Client: My target is isopentenyldiphosphate isomerase from Streptomyces: MNAPAPDRRPSGAFPPDGRGPETRAAGRYAAEGCAAERHGSERHASEGYVSERVDYVDPRDRVVAQGGRAAGPPTGLLRRYAATVCTDHAGRVLLYRRTASAPAYPDHYDVLIGGAVRSGEEYRAAALRELREELGWEQAPGLTEAYRIRVDDPHGACFLTVHRWVVDRAPRPDPSEIAWCGFVAPLAVLTGGYTPLVPAGAEAVRRLFPG

The starting design is a 66-residue minibinder: MEEIIELDEDEFIRLAREAGMSDEEIAATLRAFKANGGGRFYLLVEDGRYYFIPAEAAEEYRRRLR

Where does it sit?

Consultant: Its third strand pairs with the target's strand at V64 to G67. Its second helix lies against target V63 to A65, R53, S119 and G120, while binder E46, R49, Y51 and Y61 meet the target's A71 to T75 stretch. All structures and binding outcomes here are computed, not measured.

Client: What does A32→M do in the second helix?

Consultant: It is predicted to diminish binding. Methionine touches target V63 just as alanine does, but binder N36 and Y61 lose their hydrogen bonds to the target backbone. The extra bulk may nudge the binder out of position.

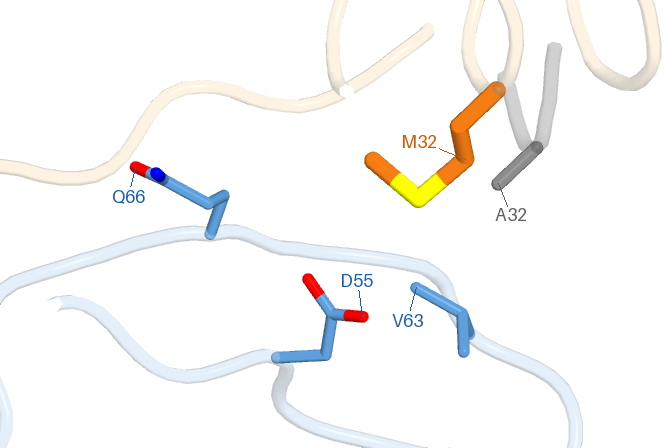
A32→M near target D55, V63 and Q66, with the old side chain gray, the new one orange and target residues blue. These views use one predicted model apiece and draw its polar contacts as dashes; the text counts only contacts that most of the models share.

Client: And Y61→F, in the third helix?

Consultant: Predicted affinity is about the same. Removing the hydroxyl costs a hydrogen bond to the backbone of target T75, but the ring now rests on target P74 and L77, and binder L44 also reaches P74. The trade seems even, and the starting design remains the baseline.

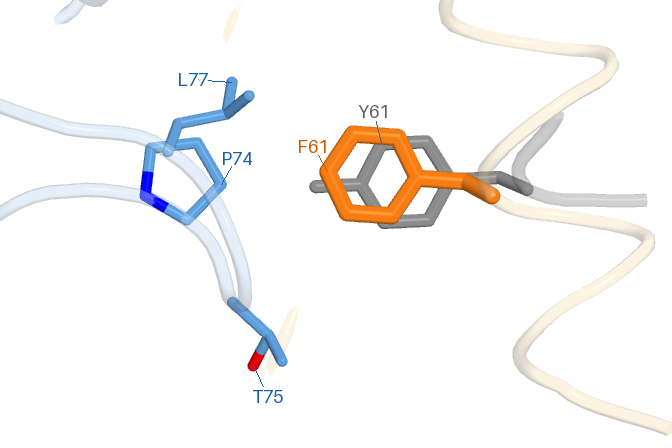
Y61→F beside target P74, T75 and L77.

Client: Suppose Y61→F comes with A57→T, in the same helix?

Consultant: That candidate is predicted to bind better. Alanine only grazes target V64, whereas threonine hydrogen-bonds to its backbone. F61 and L44 repeat their nonpolar contacts. Since Y61→F alone is neutral, threonine probably supplies the gain, at least alongside F61. Both mutations enter the baseline.

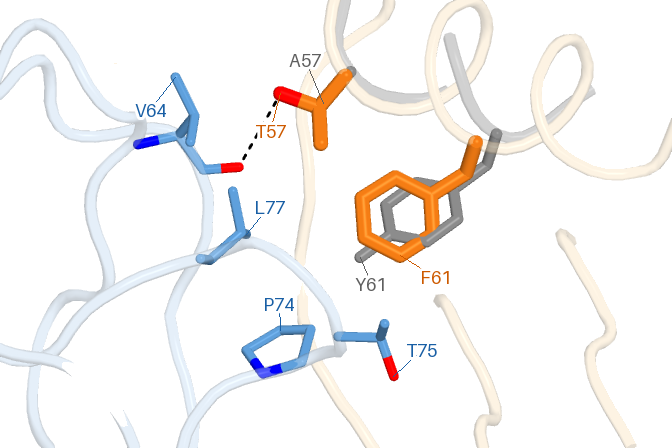
A57→T and Y61→F with target V64, P74, T75 and L77.

Client: How about R49→Y with I53→L, in the third strand?

Consultant: A predicted loss. Tyrosine still touches target A71 but lacks arginine's hydrogen bond to its backbone, and leucine keeps the contact with target A65. Binder T29 gains target Q66, but L44 leaves target P74 and E46 loses its bonds to target T75. Neither mutation can be blamed separately.

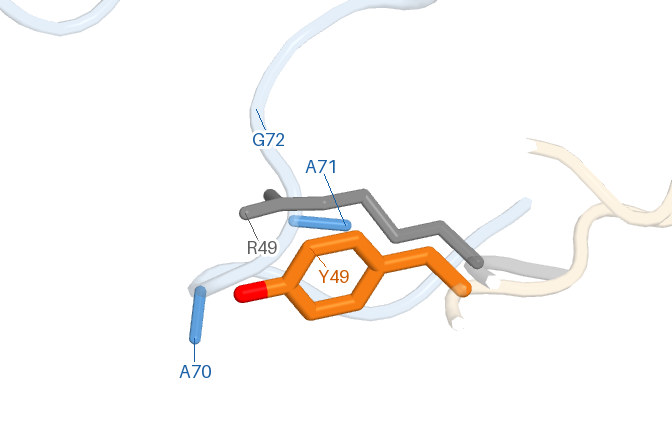
R49→Y near target A70, A71 and G72.

Client: What about R49→N alone?

Consultant: Predicted binding is essentially unchanged, so the baseline keeps arginine. Asparagine also touches target A71 without the hydrogen bond. That suggests the bond is dispensable and does not by itself explain the previous loss.

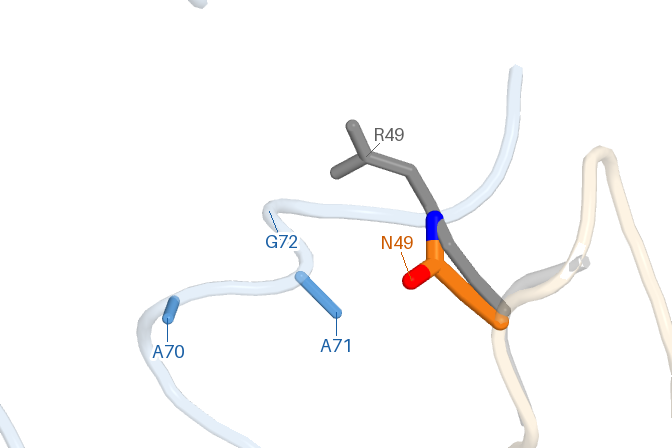
R49→N alongside target A70, A71 and G72.

Client: And L44→F, in the second strand?

Consultant: It is expected to make little difference. Either side chain lies against target P74, and the larger ring finds no new partner. Leucine stays.

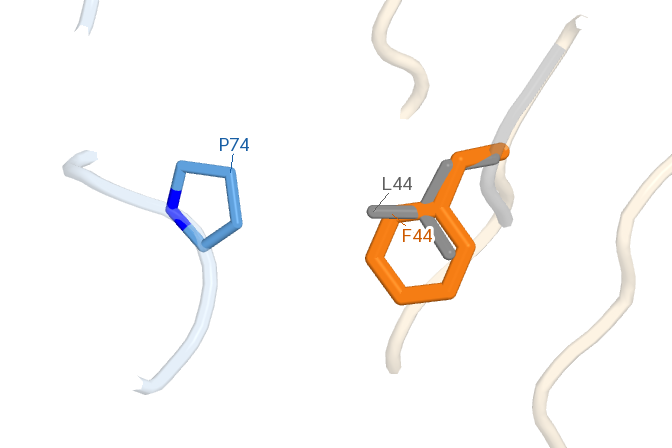
L44→F next to target P74.

Client: What if A28→T in the second helix accompanies E46→V in the second strand?

Consultant: Predicted affinity is far lower. Glutamate touches target P74 and hydrogen-bonds to both the backbone and side chain of T75; short, nonpolar valine holds neither residue. Threonine moves closer to target G120 and some contacts form elsewhere, but binder Y51 loses target P73. The missing glutamate bonds are a plausible cause, though A28→T may contribute.

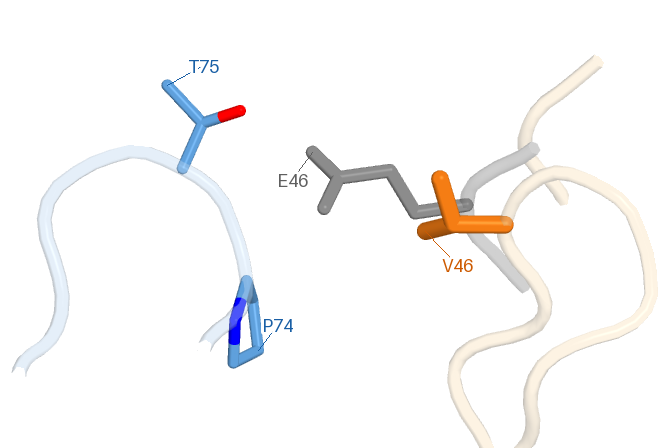
E46→V with target P74 and T75.

Client: How does F33→W fare in the second helix?

Consultant: It is predicted to bind much worse. Phenylalanine sits against target V64 and A65, while tryptophan makes no lasting contact and the binder adopts another pose. The double ring is probably too large for that spot.

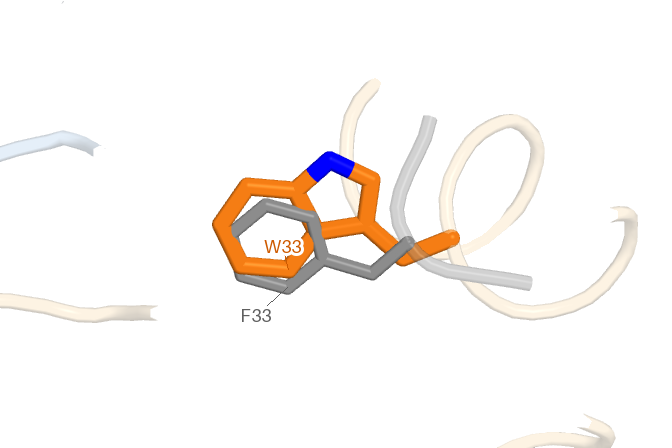
F33→W, with the old binder laid onto the new pose.

Client: And E46→R by itself?

Consultant: That is expected to hurt. Arginine only brushes target P74 and T75, without glutamate's hydrogen bonds, and other contacts rearrange. The loop seems to suit a hydrogen-bond acceptor here, and arginine's side chain is a donor.

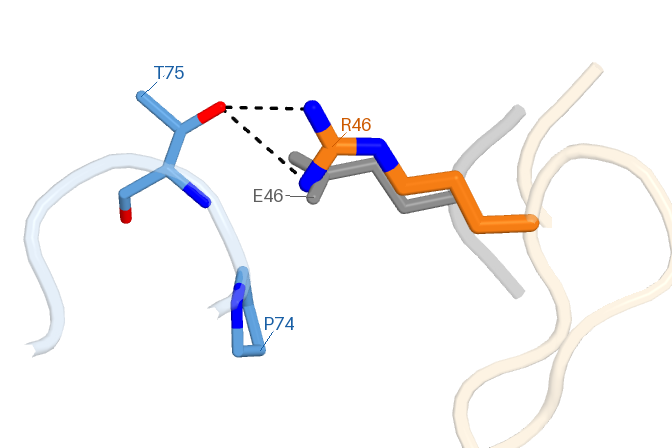
E46→R beside target P74 and T75.

Client: What happens with F33→N?

Consultant: A large predicted loss. Small, polar asparagine gives up target V64 and A65, and the binder shifts. Its A32 and N36 release target V63, and E25 releases target S119. Taken with the tryptophan result, this suggests the helix needs a nonpolar group of a particular size.

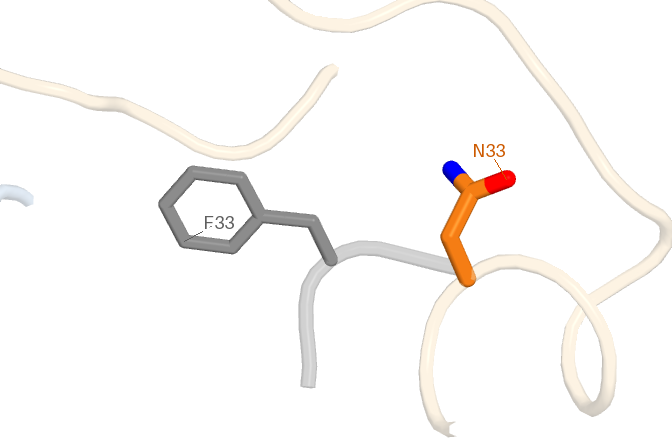
F33→N, with the old binder superimposed on the new pose.

Client: What about F52→L, in the third strand?

Consultant: It is predicted to diminish binding sharply. F52 shares a backbone-to-backbone hydrogen bond with target Q66, and with leucine the binder has no reliable placement. Leucine has the same backbone groups, so that bond doesn't explain the result. Perhaps the ring helps position the strand.

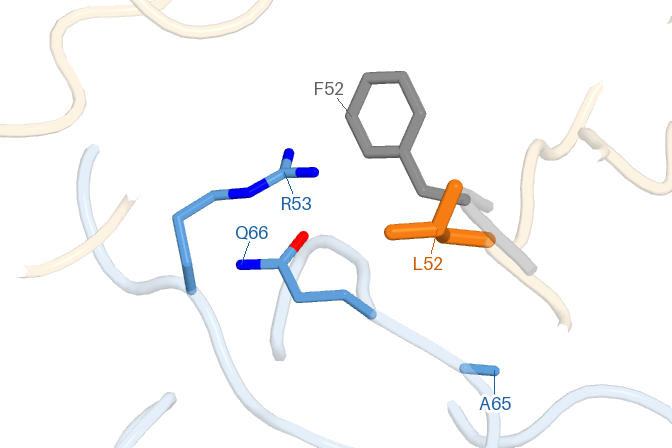
F52→L laid onto the earlier design's pose, near target R53, A65 and Q66.

Client: And its neighbor, I53→P?

Consultant: Predicted affinity is much lower. Isoleucine rests on target A65, but the proline candidate cannot be placed with confidence. Proline restricts the backbone and lacks an amide hydrogen, so it likely distorts the pairing strand.

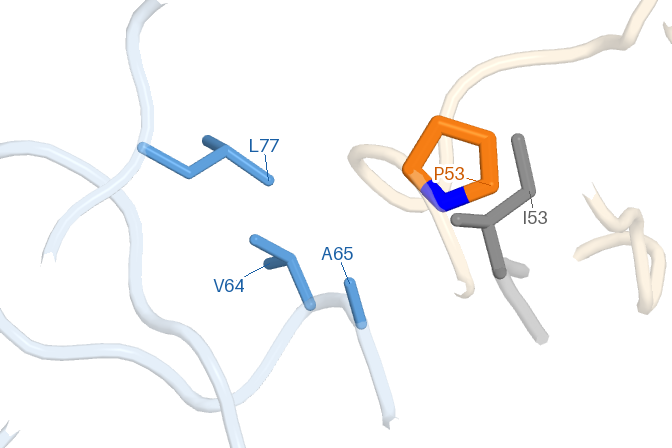
I53→P laid onto the earlier design's pose, with target V64, A65 and L77.

Client: How do A32→G and F33→L do together?

Consultant: They are expected to hurt badly. Neither position keeps its hold on the target's V63 to A65 stretch. Binder E25 loses target S119, and E56 loses a salt bridge to target R62. Glycine may loosen the helix and leucine may underfill the ring's space, but their effects aren't separable.

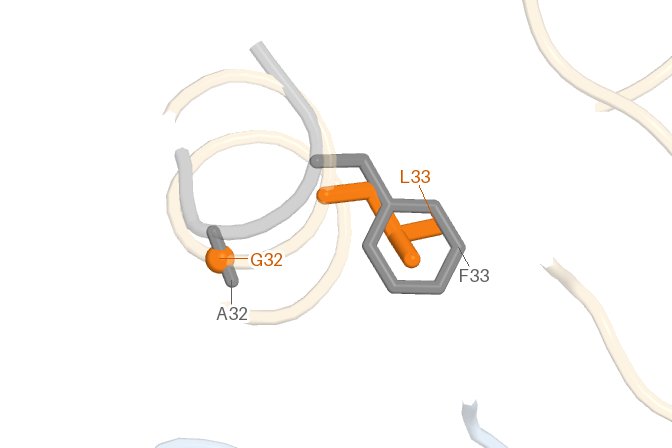
A32→G and F33→L, with the old binder laid onto the new pose.

Client: And E46→P with F52→Q?

Consultant: That candidate is predicted to bind far worse. No trustworthy pose emerges, so the fate of the bonds to target T75 and Q66 is unclear. Either mutation could be responsible, since both positions are sensitive individually.

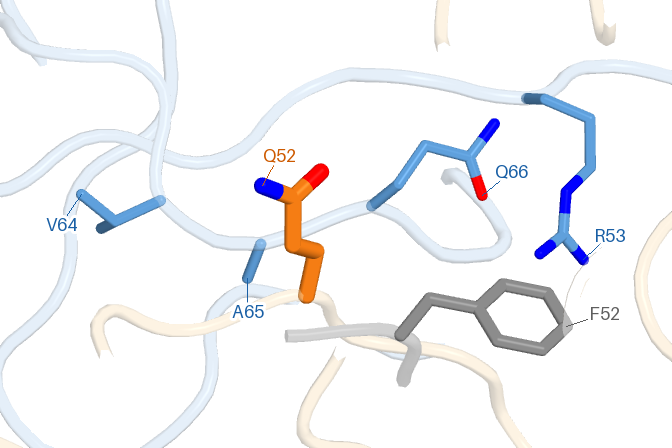
F52→Q laid onto the earlier design's pose, near target R53, V64, A65 and Q66.

Client: What does A28→M do?

Consultant: It brings a large predicted loss. Methionine presses against target G120, which alanine only skims, and binder T29 gains target Q66. These contacts don't explain the drop, though crowding is possible. More contact need not mean a better design.

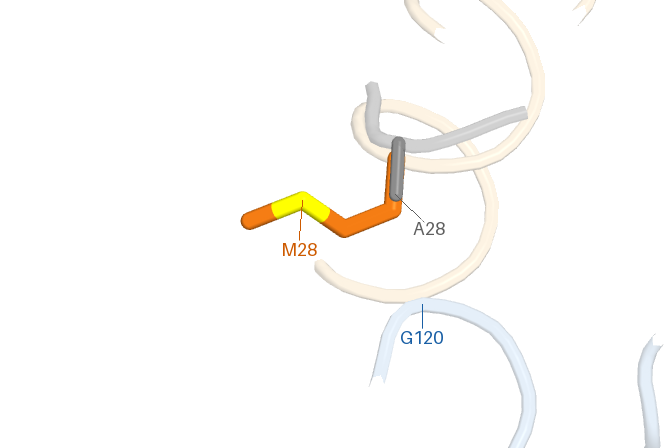
A28→M next to target G120.

Client: How about L44→V with F52→M?

Consultant: Predicted affinity falls steeply. The baseline residues meet target P74 and Q66 respectively, but this candidate has no dependable pose. Losing the F52 ring would fit the earlier results, although the shorter valine may also matter.

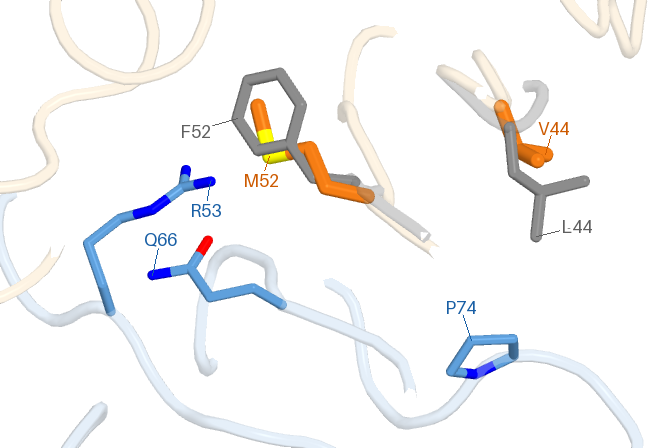
L44→V and F52→M laid onto the earlier design's pose, with target R53, Q66 and P74.

Client: And F52→W?

Consultant: It is predicted to bind much worse. Tryptophan retains the backbone bond to target Q66 and adds packing there, while binder E25 loses target S119. That hardly accounts for so large an effect, but an aromatic ring alone appears insufficient.

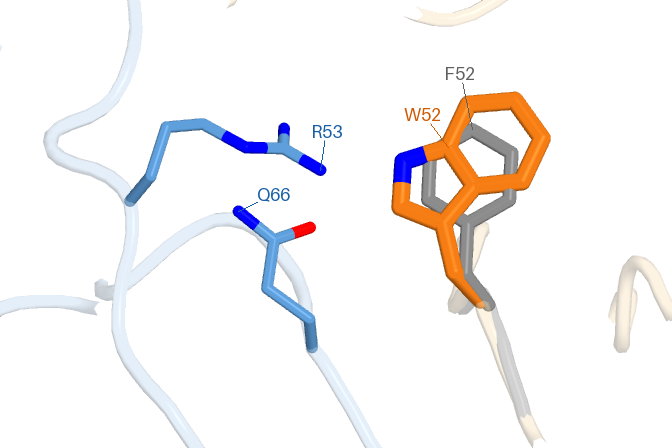
F52→W beside target R53 and Q66.

Client: What about E25→Q, in the second helix?

Consultant: It is predicted to boost binding, and it joins the baseline. Glutamate lies against target R53 and S119. Glutamine gives up R53 but hydrogen-bonds to the S119 backbone, plausibly because its amide can donate a hydrogen where a carboxylate cannot. The gain comes despite binder F61 losing target L77.

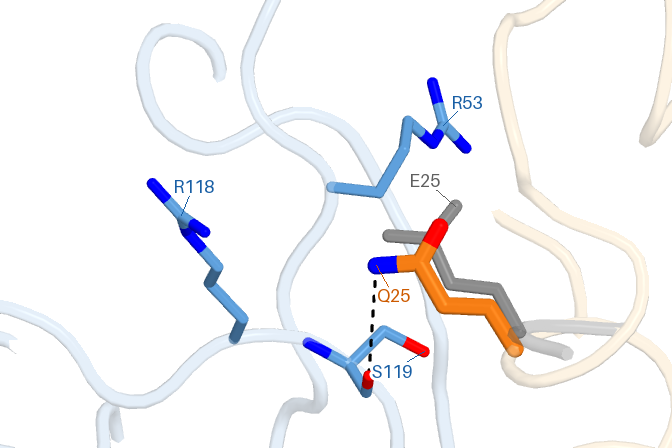
E25→Q with target R53, R118 and S119.

Client: Which design is best overall?

Consultant: The one carrying E25→Q, A57→T and Y61→F. It has a confidently modelled interface and is predicted to bind far better than the start: MEEIIELDEDEFIRLAREAGMSDEQIAATLRAFKANGGGRFYLLVEDGRYYFIPAETAEEFRRRLR

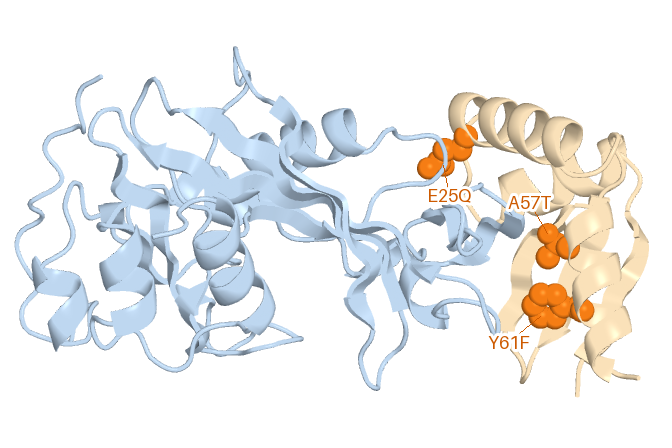
The final complex, with the target pale blue, the binder pale orange and the side chains that differ from the start as orange spheres.

Client: So what does this target want from a binder?

Consultant: The predictions favor a strand paired with target Q66, with phenylalanine at binder position 52. Around it, I53 and P54 cover target A65 and V64, and Y51 spans target Y56 and A71 to P74. They also favor phenylalanine at 33 and small alanines at 28 and 32.

Polar side chains do well where they reach the target's backbone: binder Q25 to S119, N36 to V63, E46 to T75 and T57 to V64. Near target P74, leucine or phenylalanine serves at binder position 44 and an aromatic ring at 61, while 49 accepts arginine or asparagine.

The predictions argue against replacing F33 or F52, even with tryptophan, against proline in the pairing strand, against bulk at 28 or 32, and against giving up the glutamate at 46.